Substitutions in a minibinder against a GreA/GreB C-terminal domain protein

The starting design is a 93-residue minibinder that lays a β-sheet across a mostly helical face of its target, a transcription elongation factor GreA/GreB C-terminal domain-containing protein from Rhodobacterales. All structures and binding effects here are computed; none is measured.

Target sequence: MPTVNPAPQKHAATPPVTRRARLAIAEDQLDALEALATGFARRNPALSDLLLSTLTRARIVPPQRMPADVIQLGRPLRYRDTTDGSEKTVTLVLPEQADIALGRVSVMTPIGVALLGMPAGARAKWTTRSGEKRQLEVLEVLVADPATEP

Starting binder sequence: MYIELEIIVNGKVYEAQAQYDEDTKRFRAYTEDEDGSGYLYLKKENGKWKPVPLSESLKDKLDRYIAIVEKYADKLDEEALKEIIKEFIEVLQ

Structure prediction before any mutation:
């Protein structure tokens, strides 16, 4: 039985891992996101699995304590695709609310899951449905108009 | 309760975290190495740990994962979370 001794001595030679974005999910959105993963488990198990993995990594934060610069459903965000330098403004929404003309992107897409919970300034790698590896950078998260919040 | 640690299992280095949220009765464990990642997401309902989602998409090893968490369920402290992570990683392999 291997023994784990997690207290390294004075050897802080390993630099801090500075870059895995710390994800946050608003507590009042968690049930809906879990329901989405459940509902997609049969028809798209890979995407369901990716969402659950994301929810597992994330801190669960009371809604009133969610940082203003973290992506959550309903908040407009602007990101840059590092492949072509383009910038887009989108809002992650539930699948039934998706509307490309209004910039509303379903969270149940590879890019939607990749963006969920990310703070502004963070970078994410993601893989398209065709297997292409891409990168994005979150430039800005906007505060939702009070008239559109639940 | 939240822990984060680096652990070596069978010569591979894993970064891992585990969280137990008493308010929502959710247990979540995540691990990642150079080749990929794994996660375990359970909710306690009516005294029993159940997977999220409760669908057929769960892996063959689900019963083993639940048994690992149930072994320590009376005291989900930092030491328990560390042991759960170690055993979870061992089952993943």
């Amino acid at each position: 039985m291997p023994t784990v001794n997690p207290a390294p001595q004075k050897h802080a030679a390993t630099p801090p891992v500075t870059r895995r974005a710390r994800l946050a999910i608003a507590e009042d959105q968690l049930d809906a996101l879990e329901a989405l993963a459940t509902g997609f488990a049969r028809r798209n198990p890979a995407l369901s699995d990716l969402l659950l993995s994301t929810l597992t990594r994330a801190r669960i934060v009371p809604p009133q304590r969610m940082p203003a610069d973290v992506i959550q459903l309903g908040r407009p965000l602007r990101y840059r695709d590092t492949t072509d330098g383009s910038e887009k403004t989108v809002t992650l929404v539930l699948p039934e609310q998706a509307d490309i003309a209004l910039g509303r992107v379903s969270v149940m897409t590879p890019i939607g899951v990749a963006l969920l919970g990310m703070p502004a300034g963070a970078r994410a790698k993601w893989t398209t449905r065709s297997g292409e590896k891409r990168q994005l950078e979150v430039l800005e998260v906007l505060v939702a108009d009070p008239a559109t919040e639940p | 309760m939240y822990i984060e640690l680096e652990i070596i299992v069978n010569g591979k280095v894993y970064e891992a975290q585990a969280q137990y949220d008493e308010d929502t009765k959710r247990f979540r464990a995540y691990t990642e190495d150079e080749d990929g990642s794994g996660y375990l997401y359970l909710k306690k309902e009516n005294g029993k740990w159940k997977p999220v989602p409760l669908s057929e998409s769960l892996k063959d090893k689900l019963d083993r994962y639940i048994a690992i968490v149930e072994k320590y369920a009376d005291k989900l402290d930092e030491e328990a979370l560390k042991e759960i992570i170690k055993e979870f990683i061992e089952v993943l392999q």

Binder R26, Y41, K43 and V52 gather around target E34. Binder Y39 lies along the helix bearing target D49, L52, S53 and T56, while binder P53, in a loop, rests against target T38 and L52. Binder Q17, Q19 and R28 hydrogen-bond to the target backbone from L55 to A58, where that helix ends. Each mutant is built on and compared with the incumbent, the best design so far.

So here's the deal with Y41L: it is predicted to bind far worse than the start. On binder strand 4, the tyrosine hydrogen-bonds to target E34 and lies against E34, L55 and T56. Leucine keeps only the packing with E34, and in the shifted pose binder K43 loses its salt bridge to that residue. A shorter side chain with no hydroxyl probably cannot span the two target helices. The start remains the incumbent.

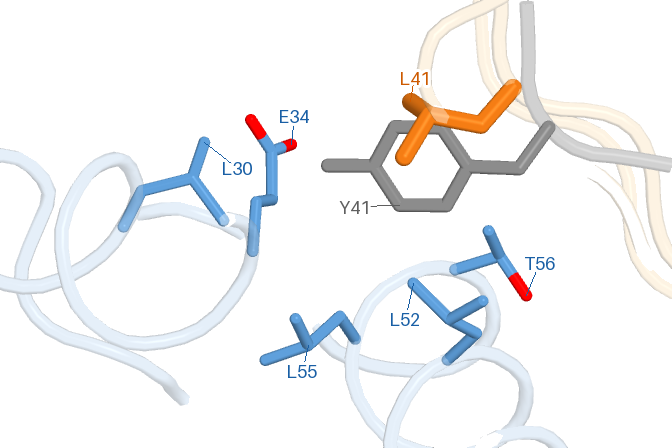
Y41L beside target L30, E34, L52, L55 and T56, with the old side chain gray, the new one orange and target residues blue. Here and below, any dashes link polar atoms that lie close in one sampled model; the text goes by what most predictions agree on, which may be fewer bonds.

In silico, Y41W/K43L should lower affinity for the target. Tryptophan still covers target E34, L55 and T56, but its hydrogen bond goes to T56 instead of E34. Further along strand 4, leucine gives up the lysine's salt bridge and finds no lasting partner. Both substitutions take a polar contact from target E34, which may be the cost, though their shares cannot be separated. Neither is kept.

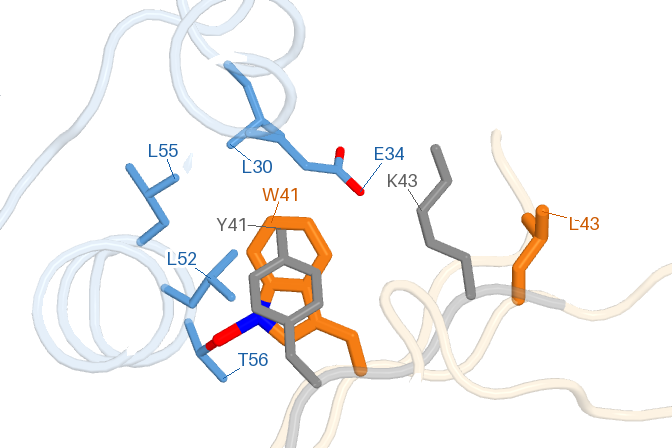
Y41W/K43L with target L30, E34, L52, L55 and T56.

Under R26K/Y30E, predicted affinity falls steeply. Both positions lie on binder strand 3, where R26 pairs with target D31 and E34 and touches L30, and Y30 leans on target R57. The mutant cannot be placed reliably, so there are no new contacts to read. Lysine may be unable to serve both carboxylates as the broad guanidinium does, or the missing ring may matter. The pair is dropped.

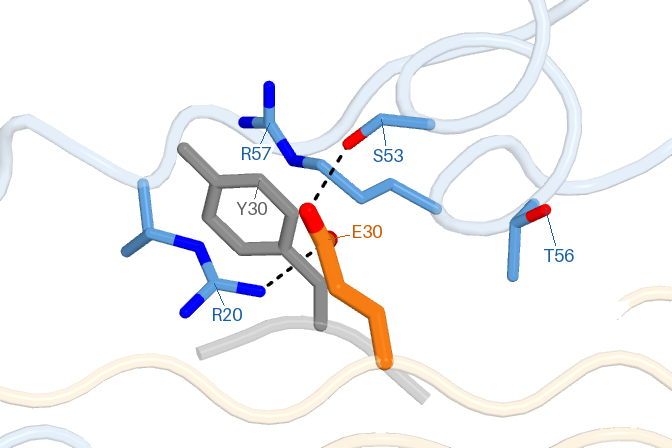
Y30E with target R20, S53, T56 and R57.

The P53D mutant is expected to bind far less tightly than the incumbent. The loop proline offers a compact nonpolar surface to target T38 and L52, and with aspartate no trustworthy complex emerges. A charge is plausibly unwelcome against leucine, and the loop may also miss proline's rigidity. Proline stays.

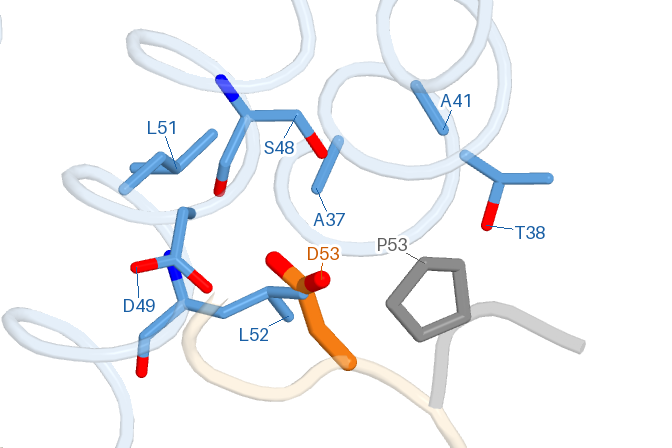
P53D laid onto the earlier design's pose, with target A37, T38, A41, S48, D49, L51 and L52.

The change is P53M, and the modelled hold on the target is looser. Methionine still reaches target L52 but loses T38. The binder shifts, breaking the hydrogen bonds from its Q17 and R28 to the backbone of target R57 and L55, respectively. The penalty is milder than with aspartate, which suggests that nonpolar character helps here but does not replace proline's shape. The incumbent is unchanged.

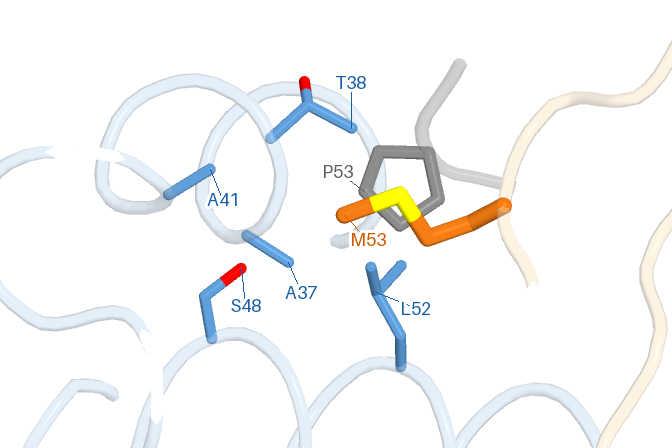
P53M with target A37, T38, A41, S48 and L52.

With L40N, the prediction is that the design binds about the same. Whether leucine or asparagine, this strand 4 residue only grazes target T56. Side chains alternate between the faces of a strand, so it probably points away from the surface used by binder Y39 and Y41. The pose moves, bringing binder E4 to target R22 and binder Y30 to target R20, with no net benefit. L40 is retained.

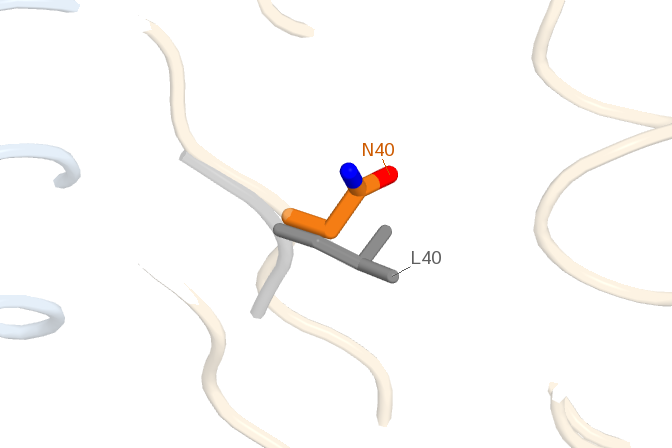
L40N, with no target residue close enough to be drawn.

In silico, R28G should raise affinity. The strand 3 arginine hydrogen-bonds to the backbone of target L55 and A58 and lies over T56 and I60, whereas glycine hardly reaches T56. Those losses do not explain a gain. The binder does resettle, with its Q17 now against target R57 and its Y41 against target L52, so removing bulk may allow a better fit elsewhere. R28G becomes the incumbent.

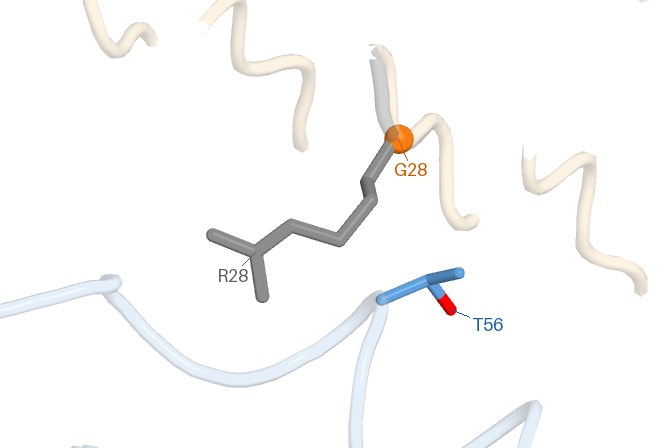
R28G with target T56, the old binder laid onto the new pose.

Under Y39K, computed affinity moves upward. The strand 4 tyrosine gives target D49 a hydrogen bond. Lysine turns this into a salt bridge and adds a hydrogen bond to target S53, while still lying along L52, S53 and T56. It seems to suit this helix by offering a hydrocarbon stem for packing and a positive tip for the acid. In the adjusted pose, binder D21 and R26 also meet target I60. The incumbent is now R28G/Y39K.

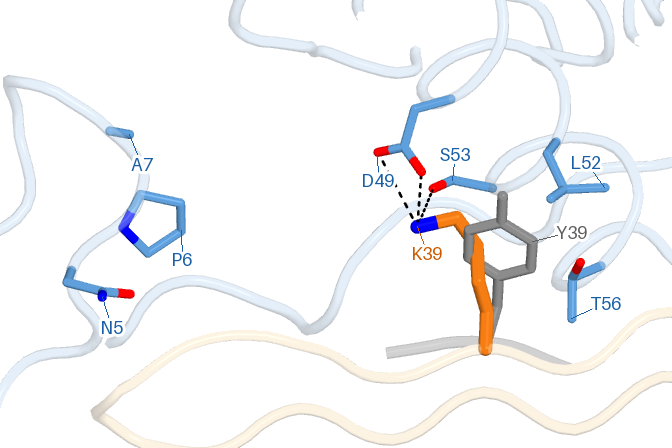
Y39K with target N5, P6, A7, D49, L52, S53 and T56.

The Q17E/G28R mutant is predicted to bind more tightly than the incumbent. On binder strand 2, glutamine hydrogen-bonds to target R20 and the backbone of R57, and also rests against R57. Glutamate trades these for a salt bridge with R57. The returning arginine recovers its bonds to the backbone of target L55 and A58 and its packing with T56 and I60, although it sits near the like charge of target R22. Either substitution could contribute, and this comparison does not divide the credit. Both carry forward, making the incumbent Q17E/Y39K relative to the start.

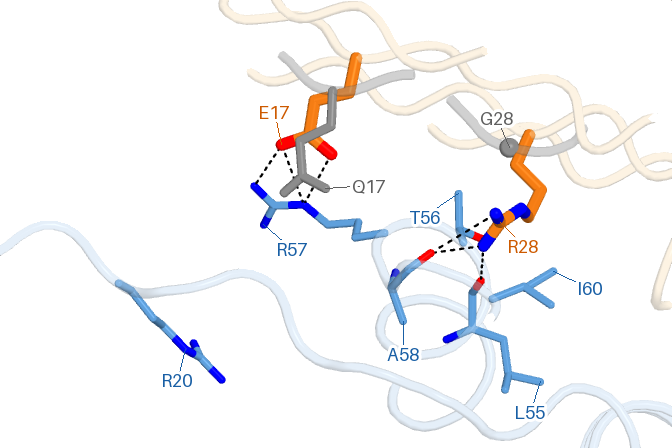
Q17E/G28R with target R20, L55, T56, R57, A58 and I60.

The change is E17R, and the predicted hold is far looser. The salt bridge to target R57 gives way to a positive charge close to both R57 and R22. As the binder moves, its Q19 also loses a hydrogen bond to target R22. Repulsion is the likely cause, consistent with this basic patch accepting glutamine and glutamate. E17 stays.

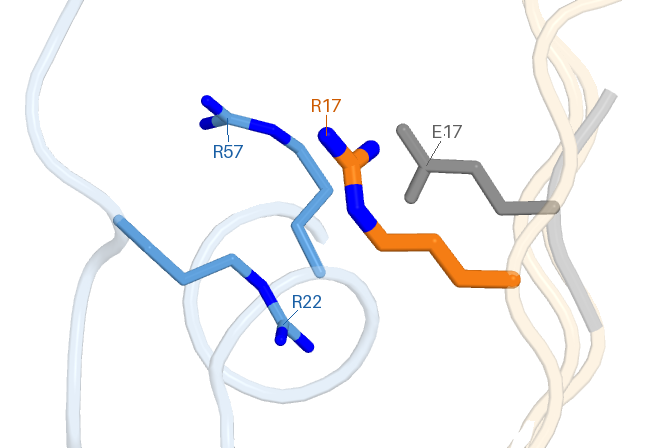
E17R with target R22 and R57.

For R28Q, the prediction is much worse binding. No dependable pose is found to compare with arginine's contacts at the end of the target helix. Glutamine is shorter and neutral, and may fail to reach the backbone carbonyls of target L55 and A58. Lost contacts cannot be the whole explanation, since glycine improves on arginine in the earlier background. Perhaps glutamine is bulky enough to block the resettling that glycine allows, or the substitutions at binder 17 and 39 alter what this position needs. R28 is kept.

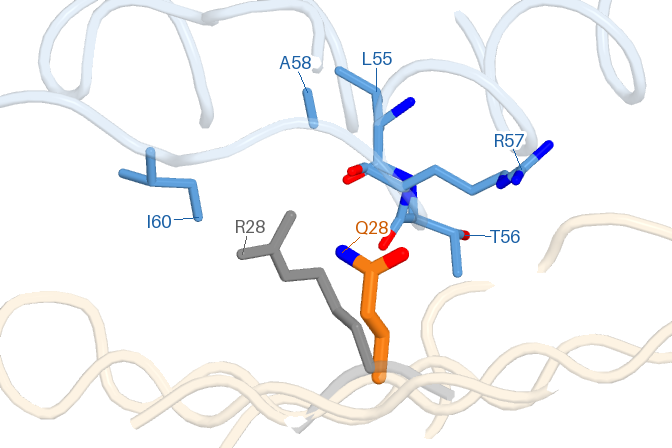
R28Q laid onto the earlier design's pose, with target L55, T56, R57, A58 and I60.

In silico, K43R should lower affinity sharply. The strand 4 lysine forms a salt bridge with target E34, and arginine pairs with both D31 and E34. The pose shifts, and the only contacts lost elsewhere are between like charges. These contacts do not explain the drop, a reminder that an added salt bridge need not mean a better design. K43 stays.

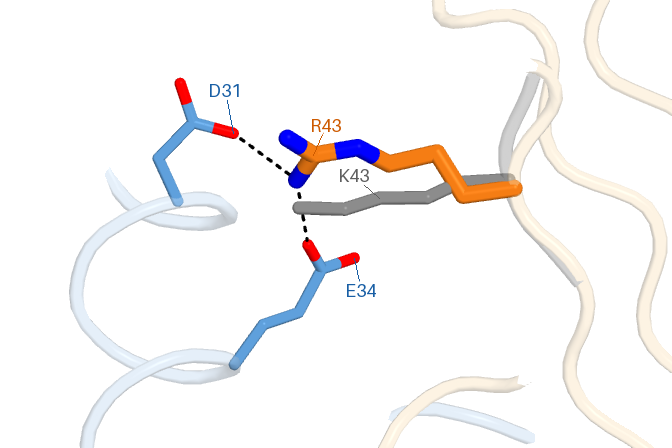
K43R with target D31 and E34.

Under K39Y/P53A, predicted affinity moves downward. Tyrosine returns to a hydrogen bond with target D49 in place of the salt bridge. Alanine in the loop touches target L52 but not T38, and binder Y41 slips off target L52. The result agrees with the single substitutions that favor lysine at 39 and proline at 53, though it isolates neither effect. The incumbent stands.

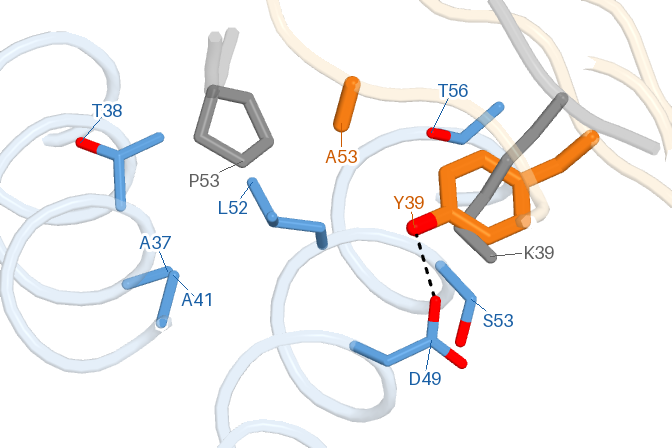
K39Y/P53A with target A37, T38, A41, D49, L52, S53 and T56.

The R28V mutant is expected to bind far less tightly than the incumbent, and its placement on the target is uncertain. Valine generally suits a strand, but its side chain cannot donate arginine's hydrogen bonds to the backbone of target L55 and A58. Like glutamine, it may offer neither the reach of arginine nor the room left by glycine. It is not carried forward.

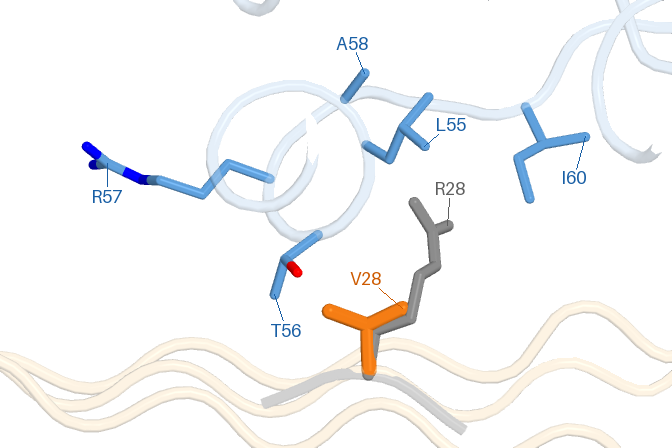
R28V laid onto the earlier design's pose, with target L55, T56, R57, A58 and I60.

The change is Y2E/Y30Q, and the computed hold is much looser. In the incumbent, binder Y2 on strand 1 lies against target R22, and binder Y30 against target R57. Glutamate makes no stable contact despite its complementary charge, and glutamine only brushes R57. Binder Q19 also loses its hydrogen bonds to target R22 and the backbone of A58. Aromatic rings probably give these arginines a useful flat surface, but neither tyrosine is tested alone. Both are retained.

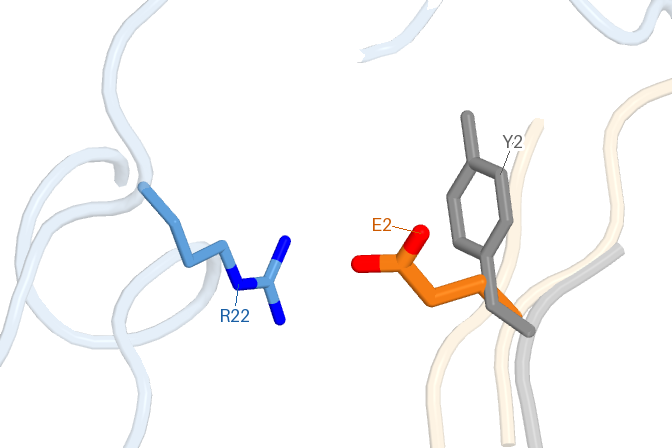
Y2E with target R22, the old binder laid onto the new pose.

The best design overall is Q17E/Y39K, with position 28 back at its starting arginine. It is predicted to bind far better than the start, and its interface is modelled with confidence.

Final binder sequence: MYIELEIIVNGKVYEAEAQYDEDTKRFRAYTEDEDGSGKLYLKKENGKWKPVPLSESLKDKLDRYIAIVEKYADKLDEEALKEIIKEFIEVLQ

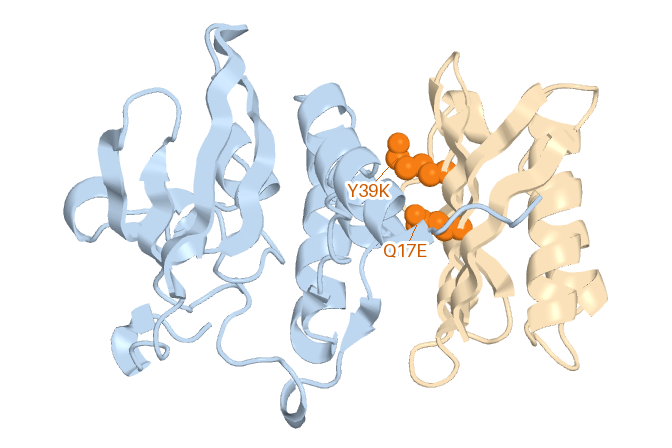
The whole final complex, with the target pale blue, the binder pale orange and the side chains that differ from the start, E17 and K39, as orange spheres.

The predictions favor a binder sheet whose charges follow the target's. Binder 39 does better as lysine than as tyrosine opposite target D49, and binder 43 as lysine than as arginine opposite target E34. The best design also keeps R26 by target D31 and E34 and places E17 against target R57. For packing, the predictions favor tyrosine at binder 41, spanning the helices with its hydroxyl on target E34, and proline at binder 53 against target T38 and L52. The case for binder Y2, Y30 and R26 rests only on paired substitutions. At the end of the target helix, binder Q19 and R28 supply hydrogen bonds to the backbone, although glycine at 28 is favored in the starting background.

The predictions disfavor a positive charge at binder 17, glutamine or valine at 28, a shorter aliphatic side chain at 41, and an acid or a long flexible chain at 53. They also argue against assuming that a swap is safe because it keeps the charge, as arginine at 43 shows.